An arginine, long and positively charged, sits on a strand of our target, a bacterial transcriptional regulator of the ArsR family. Its side chain can pair with an acid, donate hydrogen bonds or lie against a ring.

The target sequence: MEFSETEMELLELQADILKMLSNPKRLAIVHILREQERTVGELIKITGYPAANISQHLSLLKSKGLVVTRREGTYIIYALSSPKLDQACDIMREVLMEQLEHKKNLMAKAM

The starting design, a 78-residue minibinder: DLIEIFLEGDEDVQDFFYELLDIYKVFEEMGRNEISAFLDYFFSAIGGEYSEYSEEFYDLYKNDKEKFDELIEVLKSQ

The two are predicted to dock like this:
Amino acid sequence: MEFSETEMELLELQADILKMLSNPKRLAIVHILREQERTVGELIKITGYPAANISQHLSLLKSKGLVVTRREGTYIIYALSSPKLDQACDIMREVLMEQLEHKKNLMAKAM
Amino acid sequence: DLIEIFLEGDEDVQDFFYELLDIYKVFEEMGRNEISAFLDYFFSAIGGEYSEYSEEFYDLYKNDKEKFDELIEVLKSQ
Repeated sequence: MEFSETEMELLELQADILKMLSNPKRLAIVHILREQERTVGELIKITGYPAANISQHLSLLKSKGLVVTRREGTYIIYALSSPKLDQACDIMREVLMEQLEHKKNLMAKAM
Repeated sequence: DLIEIFLEGDEDVQDFFYELLDIYKVFEEMGRNEISAFLDYFFSAIGGEYSEYSEEFYDLYKNDKEKFDELIEVLKSQ
């Protein structure tokens, strides 16, 4: 079985995107922003993660164009850069969740 | 002087101060005694271009309540 050059190029691009989203804390932030735009403070409250981790992940996501910001009063509001990222993140989450469920089932059988 | 740095700063500098204010408000609202330890952690993780402003913000919080409160009032008045 062979993949075309185009199919391989698409797989490589998908791998690059998945690499950006392979961190569990970063995925959690993307999931939360999928539902509603948030400030850093709101993300800290929702996740319970250290503010430094939230700030680092937001900076990385922003630098890669996956989130955008605007100023609103004294707050910086973060949002996903495209409505279509909402759907893409849901599909990628489903793939990851399917892999985790398969691993859990294998571990349960090994007991 | 952090007030002067903020008022004369460009958009990126001002956004940095607004995020410091946002983080401070969260911990103040939660009533957490470890806000200073959290700011230590924040400084160590962010580092880079604005780390000395974060360090000075923390130093004011710990050691100069009057100046710190003045800074917070300036930030909130925007």

That arginine is the target's R71. Every structure and binding effect here comes from computation, not experiment. Each round makes substitutions in the binder, building on the running best and being judged against it.

## Round 1: two arginines

Does changing Y to R at position 41 and F to R at position 42 strengthen the binder's hold? Both sit in helix 3, with unknown contacts because the starting design has no reliable placement on the target.

Result: No, predicted binding gets weaker. The variant has no reliable placement either, so contacts cannot explain the loss.

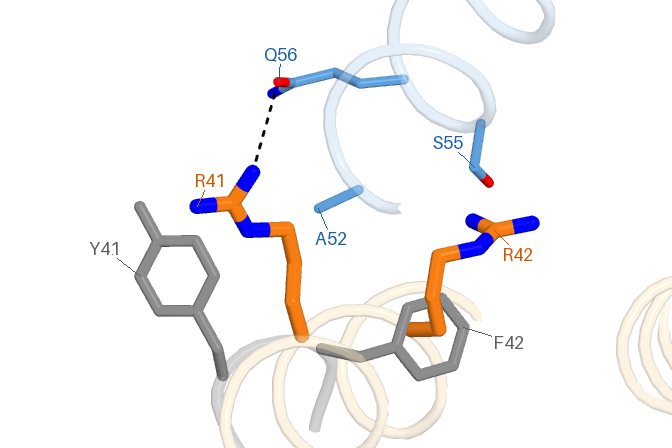
Binder positions 41 and 42 changed to R near target A52, S55 and Q56, with old side chains gray, new ones orange and target residues blue. The close-ups each come from a single predicted structure, whose polar contacts are dashed; a bond that most other predictions lack is treated as absent in the text.

## Round 2: tyrosines and a threonine

Would the binder lose grip with D to Y at position 15, K to Y at 25 and A to T at 45? The first two lie in helix 2 and the third in a loop, all without known partners.

Result: Yes, its computed grip loosens. How it docks remains uncertain, leaving the cause open.

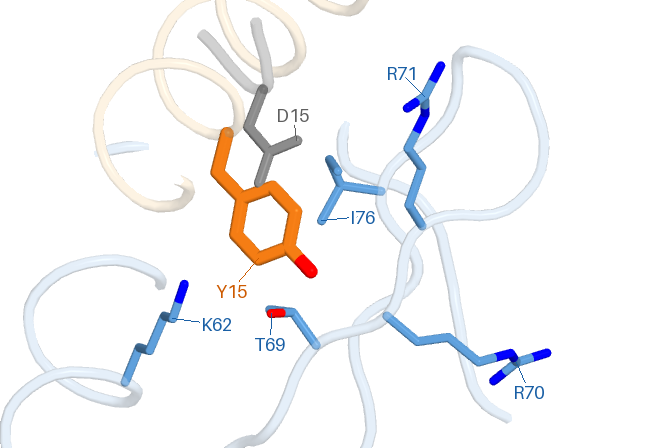
D to Y at binder position 15, with target K62, T69, R71 and I76.

## Round 3: a charge and a hydroxyl

Are E to K at position 19 and Y to F at 41 predicted to strengthen or weaken binding? One reverses a charge on helix 2, and the other removes a hydroxyl on helix 3. Neither original residue has established contacts.

Result: They are predicted to weaken it. Again no trustworthy complex emerges, and the starting design stays the running best.

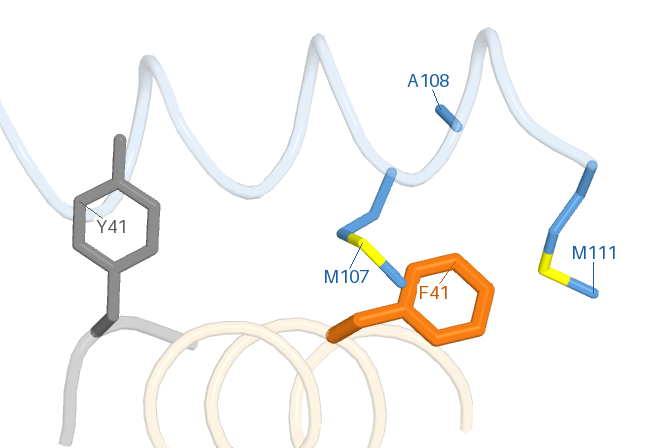
Y to F at binder position 41, with target M107, A108 and M111.

## Round 4: helix 5

Do I to V at position 72 and L to M at 75 strengthen binding? Both exchange one hydrophobic side chain for another in helix 5, whose contacts are unknown.

Result: Yes, predicted binding strengthens greatly, and this becomes the running best. The binder now docks in a defined way, yet neither new residue consistently touches the target. The effect may be indirect, perhaps through the packing of the binder's own helices.

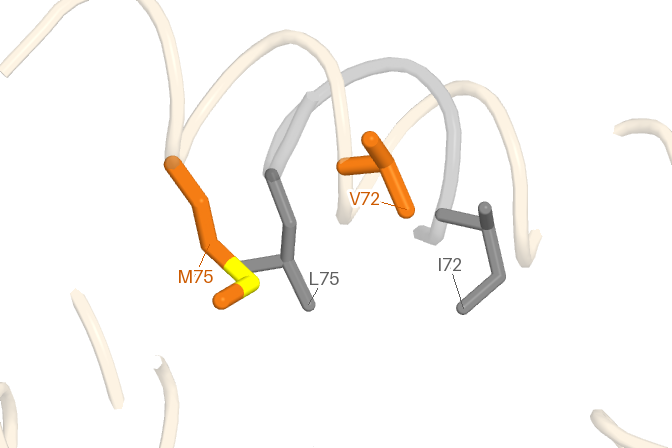
I to V at binder position 72 and L to M at 75.

## Round 5: helices 2 and 3

Would grip suffer with D to I at position 15, F to I at 17, E to D at 19 and Y to F at 41? Binder D15 forms a salt bridge with target R71 and rests on I76. Binder E19 lies against target V40, I76 and Y78, hydrogen bonding to the last. Binder Y41 meets target A52, S55 and Q56, while position 17 has no regular partner.

Result: No, the modelled grip tightens, and all four carry forward. The binder shifts. Its I15 nestles against target K62, T69 and I76, its D19 keeps V40 and the bond to Y78, and positions 17 and 41 make no lasting contact.

Elsewhere, binder D12 pairs with target K62, binder L21 reaches target T74, and binder Q78 makes a backbone hydrogen bond with target R71, while binder K25, M30 and R32 lose interactions. Isoleucine plausibly suits the nonpolar parts of its new neighbours, but no substitution can take sole credit.

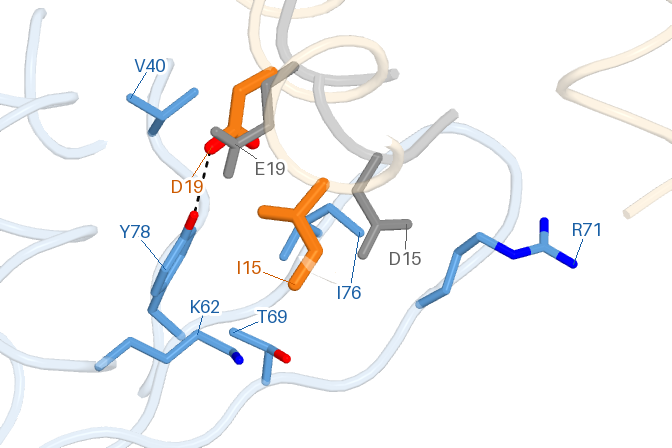
D to I at binder position 15 and E to D at 19, with target V40, K62, T69, I76 and Y78.

## Round 6: along helix 2

Which way do E to D at position 11, V to A at 26 and E to K at 29 move predicted binding? Binder E11 and E29 form salt bridges with target K62 and K45 respectively, and binder V26 sits against target G41 and K45.

Result: It weakens sharply. Both bridges disappear, and the alanine only grazes target G41, though binder D22 gains a bond to target V40's backbone. Aspartate is probably too short at 11, and lysine at 29 offers a like charge to target K45.

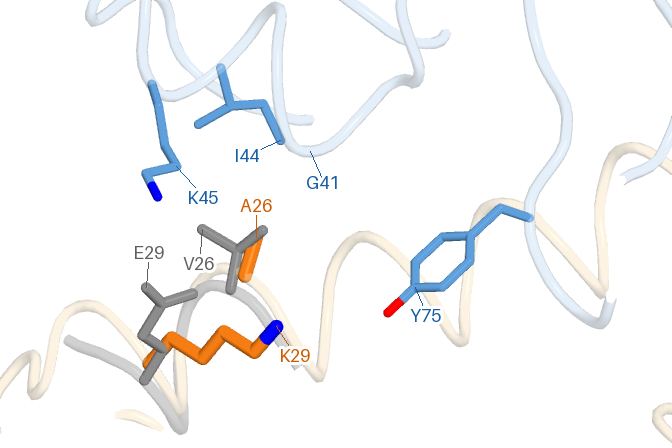
V to A at binder position 26 and E to K at 29, with target G41, I44 and K45.

## Round 7: an amide, a branch and an acid

Do D to N at position 22, F to I at 27 and S to D at 44 improve the hold? Binder D22 hydrogen bonds to target T39 and the G41 backbone, and lies against V40 and Y75. Binder F27 touches target A51, while position 44, in helix 3, has no stable contact.

Result: No, computed binding gets weaker. Asparagine keeps the aspartate's contacts, isoleucine loses A51, and position 44 stays unengaged. The missing ring or the altered charges could be responsible.

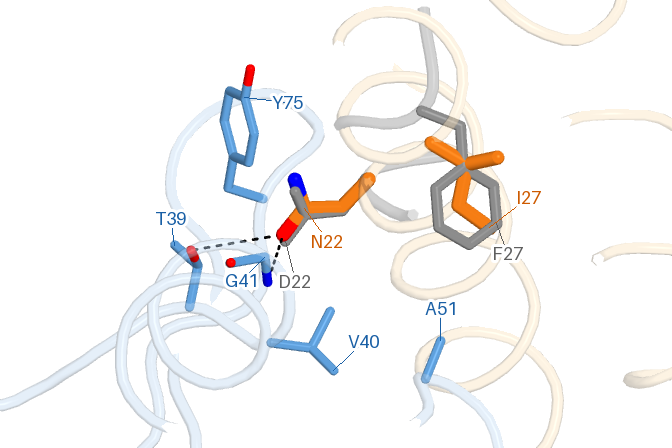
D to N at binder position 22 and F to I at 27, with target T39, V40, G41 and A51.

## Round 8: positions 15, 27 and 29

Would I to E at position 15, F to V at 27 and E to D at 29 loosen the grip? The old residues touch the target at K62, T69 and I76 (from 15), A51 (from 27) and K45 (from 29).

Result: Yes, the predicted grip loosens. Binder E15 makes a salt bridge with target K62, hydrogen bonds to T69 and keeps I76, which binder D19 now touches too. But the shorter residues at 27 and 29 lose their partners, which may outweigh those gains.

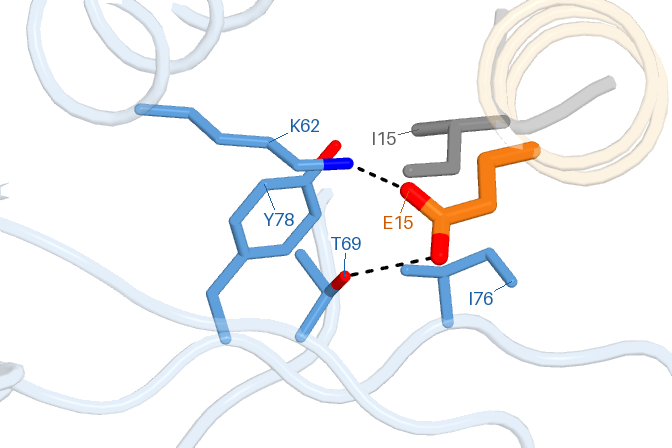
I to E at binder position 15, with target K62, T69 and I76.

## Round 9: smaller side chains

Are E to A at position 11, F to I at 27 and M to V at 75 expected to help or hurt? Binder E11 pairs with target K62, binder F27 meets target A51, and binder M75 brushes target R71.

Result: They are expected to hurt binding badly, and the binder no longer docks reliably. Alanine cannot form a salt bridge, which may contribute.

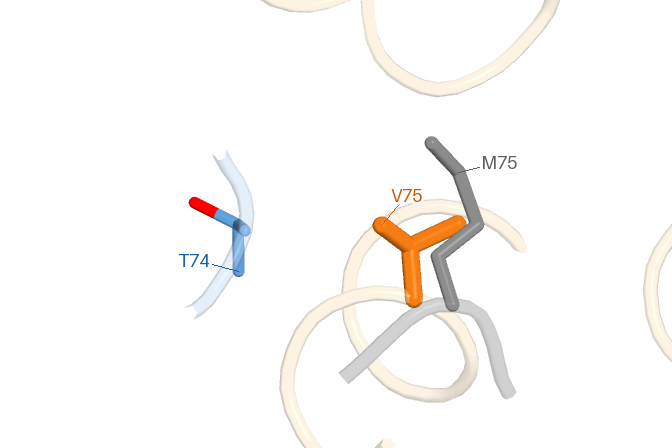
M to V at binder position 75, with target T74.

## Round 10: positions 11 and 21

Do E to N at position 11 and L to R at 21 strengthen binding? The glutamate pairs with target K62, and the leucine leans on target T74.

Result: No, predicted binding gets much weaker, with no dependable placement. Removing an acid and adding a base plausibly suits this lysine- and arginine-bearing surface poorly.

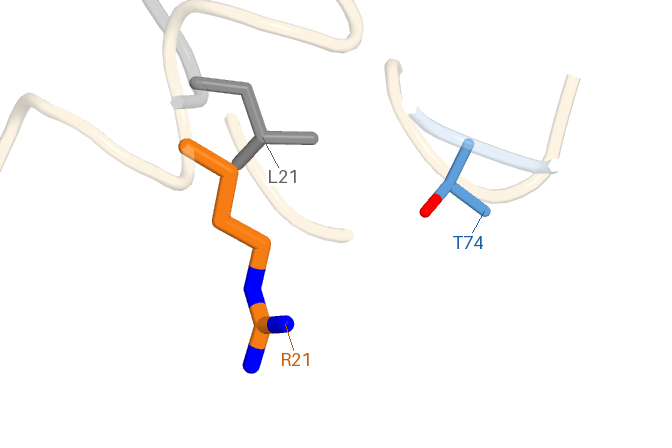
L to R at binder position 21, with target T74.

## Round 11: four acids

Would grip be lost with E to D at position 11, D to I at 19, D to E at 22 and E to F at 29? In order, these helix 2 acids bond to target K62, Y78, T39 and the G41 backbone, and K45.

Result: Yes, the modelled grip loosens greatly, and the docking becomes uncertain. The substitutions at 19 and 29 remove polar groups, while the other two probably misplace their charges.

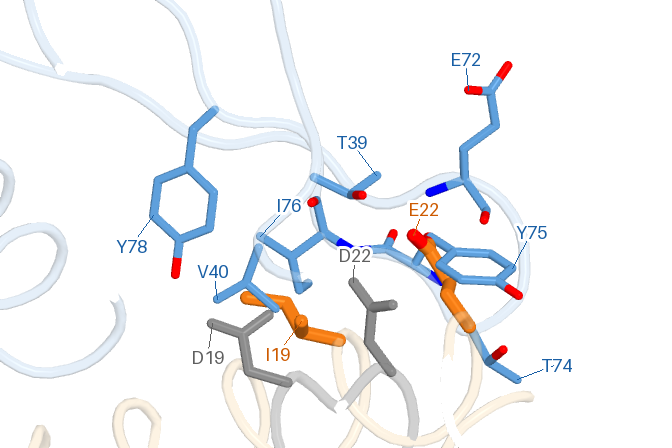
D to I at binder position 19 and D to E at 22, with target T39, V40, Y75 and Y78.

## Round 12: charged residues

Are K to R at position 25, I to E at 35 and K to E at 76 predicted to strengthen or weaken binding? Binder K25 skims target T74 and Y75, binder K76 rests on target T74, and position 35 in helix 3 has no consistent partner.

Result: They are predicted to strengthen it, giving a new running best. Binder R25 hydrogen bonds to target T74, binder E76 still rests there, and position 35 remains free. Arginine's reach may help, as may the added negative charge.

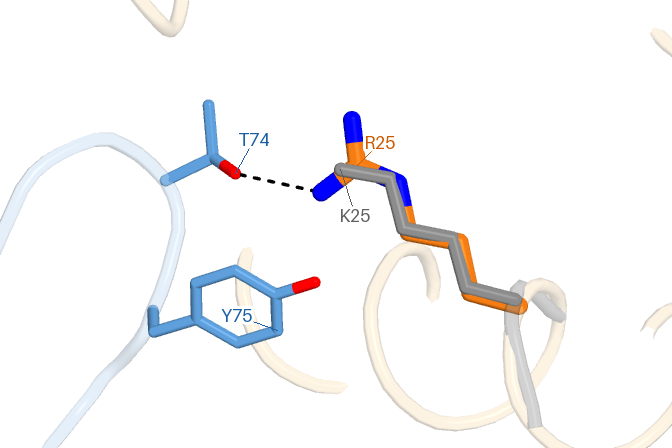
K to R at binder position 25, with target T74 and Y75.

## Round 13: around helix 3

Do E to V at position 34, I to P at 46 and V to A at 74 strengthen the hold? Only I46, in a binder loop, regularly touches the target, at A51 and A52. The others are in helices 3 and 5.

Result: Yes, computed binding strengthens, and all three are kept. None of the new residues holds a target contact, but binder F41 now settles onto target A51, A52 and S55. Proline may reshape the loop and let the ring in, though its effect is not isolated.

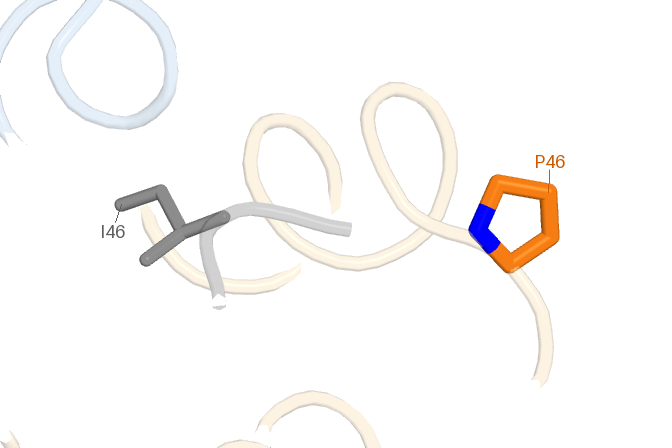
I to P at binder position 46.

## Round 14: positions 11, 18 and 21

Would E to I at position 11, Y to Q at 18 and L to F at 21 cost grip? Binder E11 pairs with target K62, and binder Y18 lies across target R71, T74 and I76. Binder L21 also meets target T74.

Result: Yes, the predicted grip loosens substantially. Isoleucine gives up the salt bridge and only skims target R71. Glutamine hydrogen bonds to R71 but leaves T74, which phenylalanine keeps. Binder D22 and R25 gain bonds, and binder Q78 loses its own. The new bonds apparently cannot repay the losses.

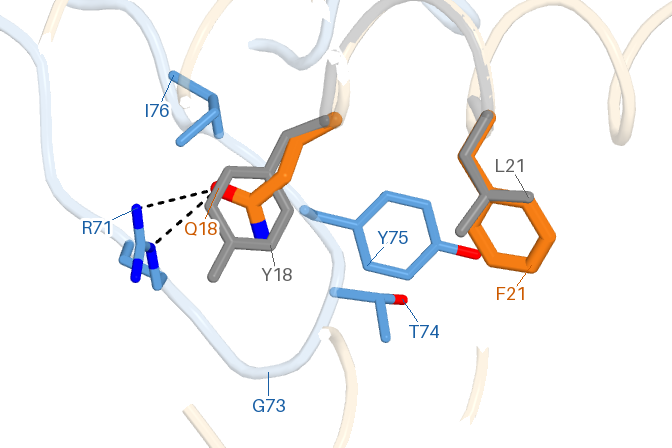
Y to Q at binder position 18 and L to F at 21, with target R71, T74 and I76.

## Round 15: polar to hydrophobic

Do the predictions call E to M at position 11, R to F at 25 and D to M at 40 stronger or weaker? Binder E11 and R25 bond to target K62 and T74 respectively. Binder D40, in helix 3, hydrogen bonds to the backbone of target A51 and A52.

Result: Much weaker, with no reliable complex. These hydrophobic side chains cannot reproduce the polar bonds, a likely cause.

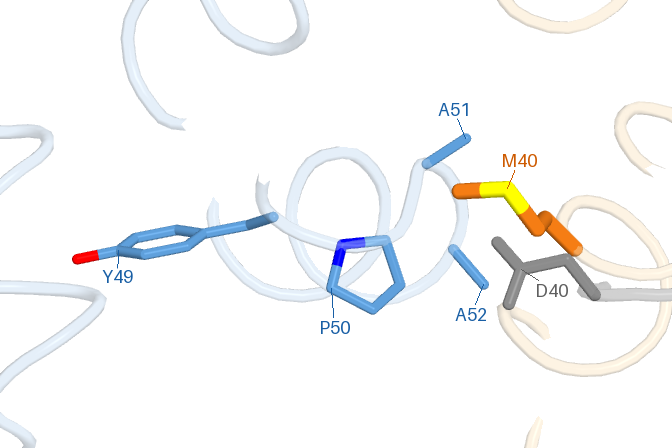
D to M at binder position 40, with target P50, A51 and A52.

## Round 16: positions 11, 15 and 19

Do E to M at position 11, I to P at 15 and D to N at 19 strengthen binding? Binder E11 and I15 both meet target K62, with I15 also on T69 and I76. Binder D19 touches target V40 and bonds to Y78.

Result: No, modelled binding gets far weaker. Methionine loses its partner, and proline keeps only target I76, although asparagine preserves the Y78 bond. Binder D12 also loses its bridge to target K62. Proline may distort helix 2, compounding the lost charge at 11.

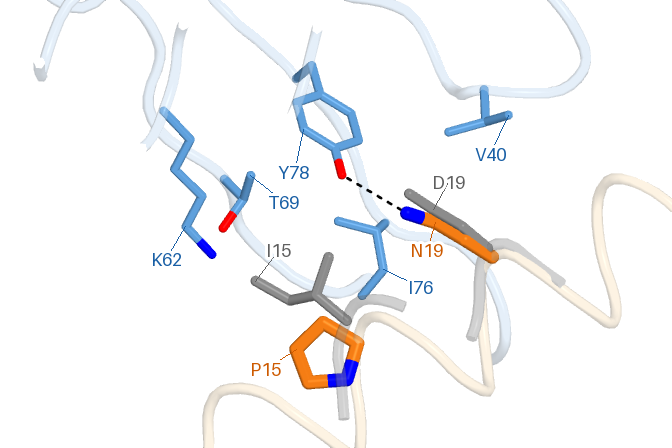
I to P at binder position 15 and D to N at 19, with target V40, K62, I76 and Y78.

## What this target wants

The best design comes from round 13 and includes the substitutions of rounds 4, 5 and 12. It docks with confidence and is predicted to bind far better than the start.

Its sequence: DLIEIFLEGDEDVQIFIYDLLDIYRVFEEMGRNVESAFLDFFFSAPGGEYSEYSEEFYDLYKNDKEKFDELVEAMESQ

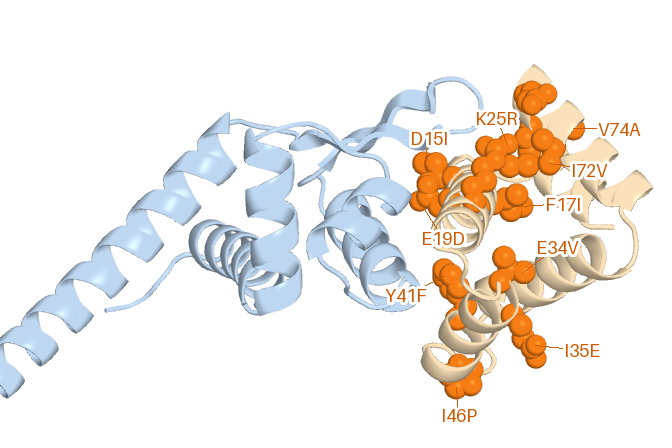
The final complex, with the target pale blue, the binder pale orange and side chains that differ from the start as orange spheres.

The predictions favor an interface carried by helix 2, with acids at both ends: binder E11 and D12 for target K62, and binder E29 for target K45. Every variant replacing E11 loses heavily in predicted binding, though always alongside other substitutions.

Between those ends, they favor packing from binder I15, Y18, L21, I23 and V26, with I23 against target V40, I44 and A51. Hydrogen bonds come from binder D19 to target Y78, binder D22 to target T39 and G41, and binder R25 to target T74. Helix 3 adds an acid at 40 for the backbone of target A51 and A52, and an aromatic ring at 41 to cover them. Binder E76 and Q78 complete the interface at target T74 and R71.

The predictions argue against shortening or neutralizing the acids at 11 and 29, trimming the side chains at 26 and 27, or putting proline inside helix 2, although each was tried only in combination. They also favor keeping V72 and M75 together, a reminder that residues with little target contact can still matter.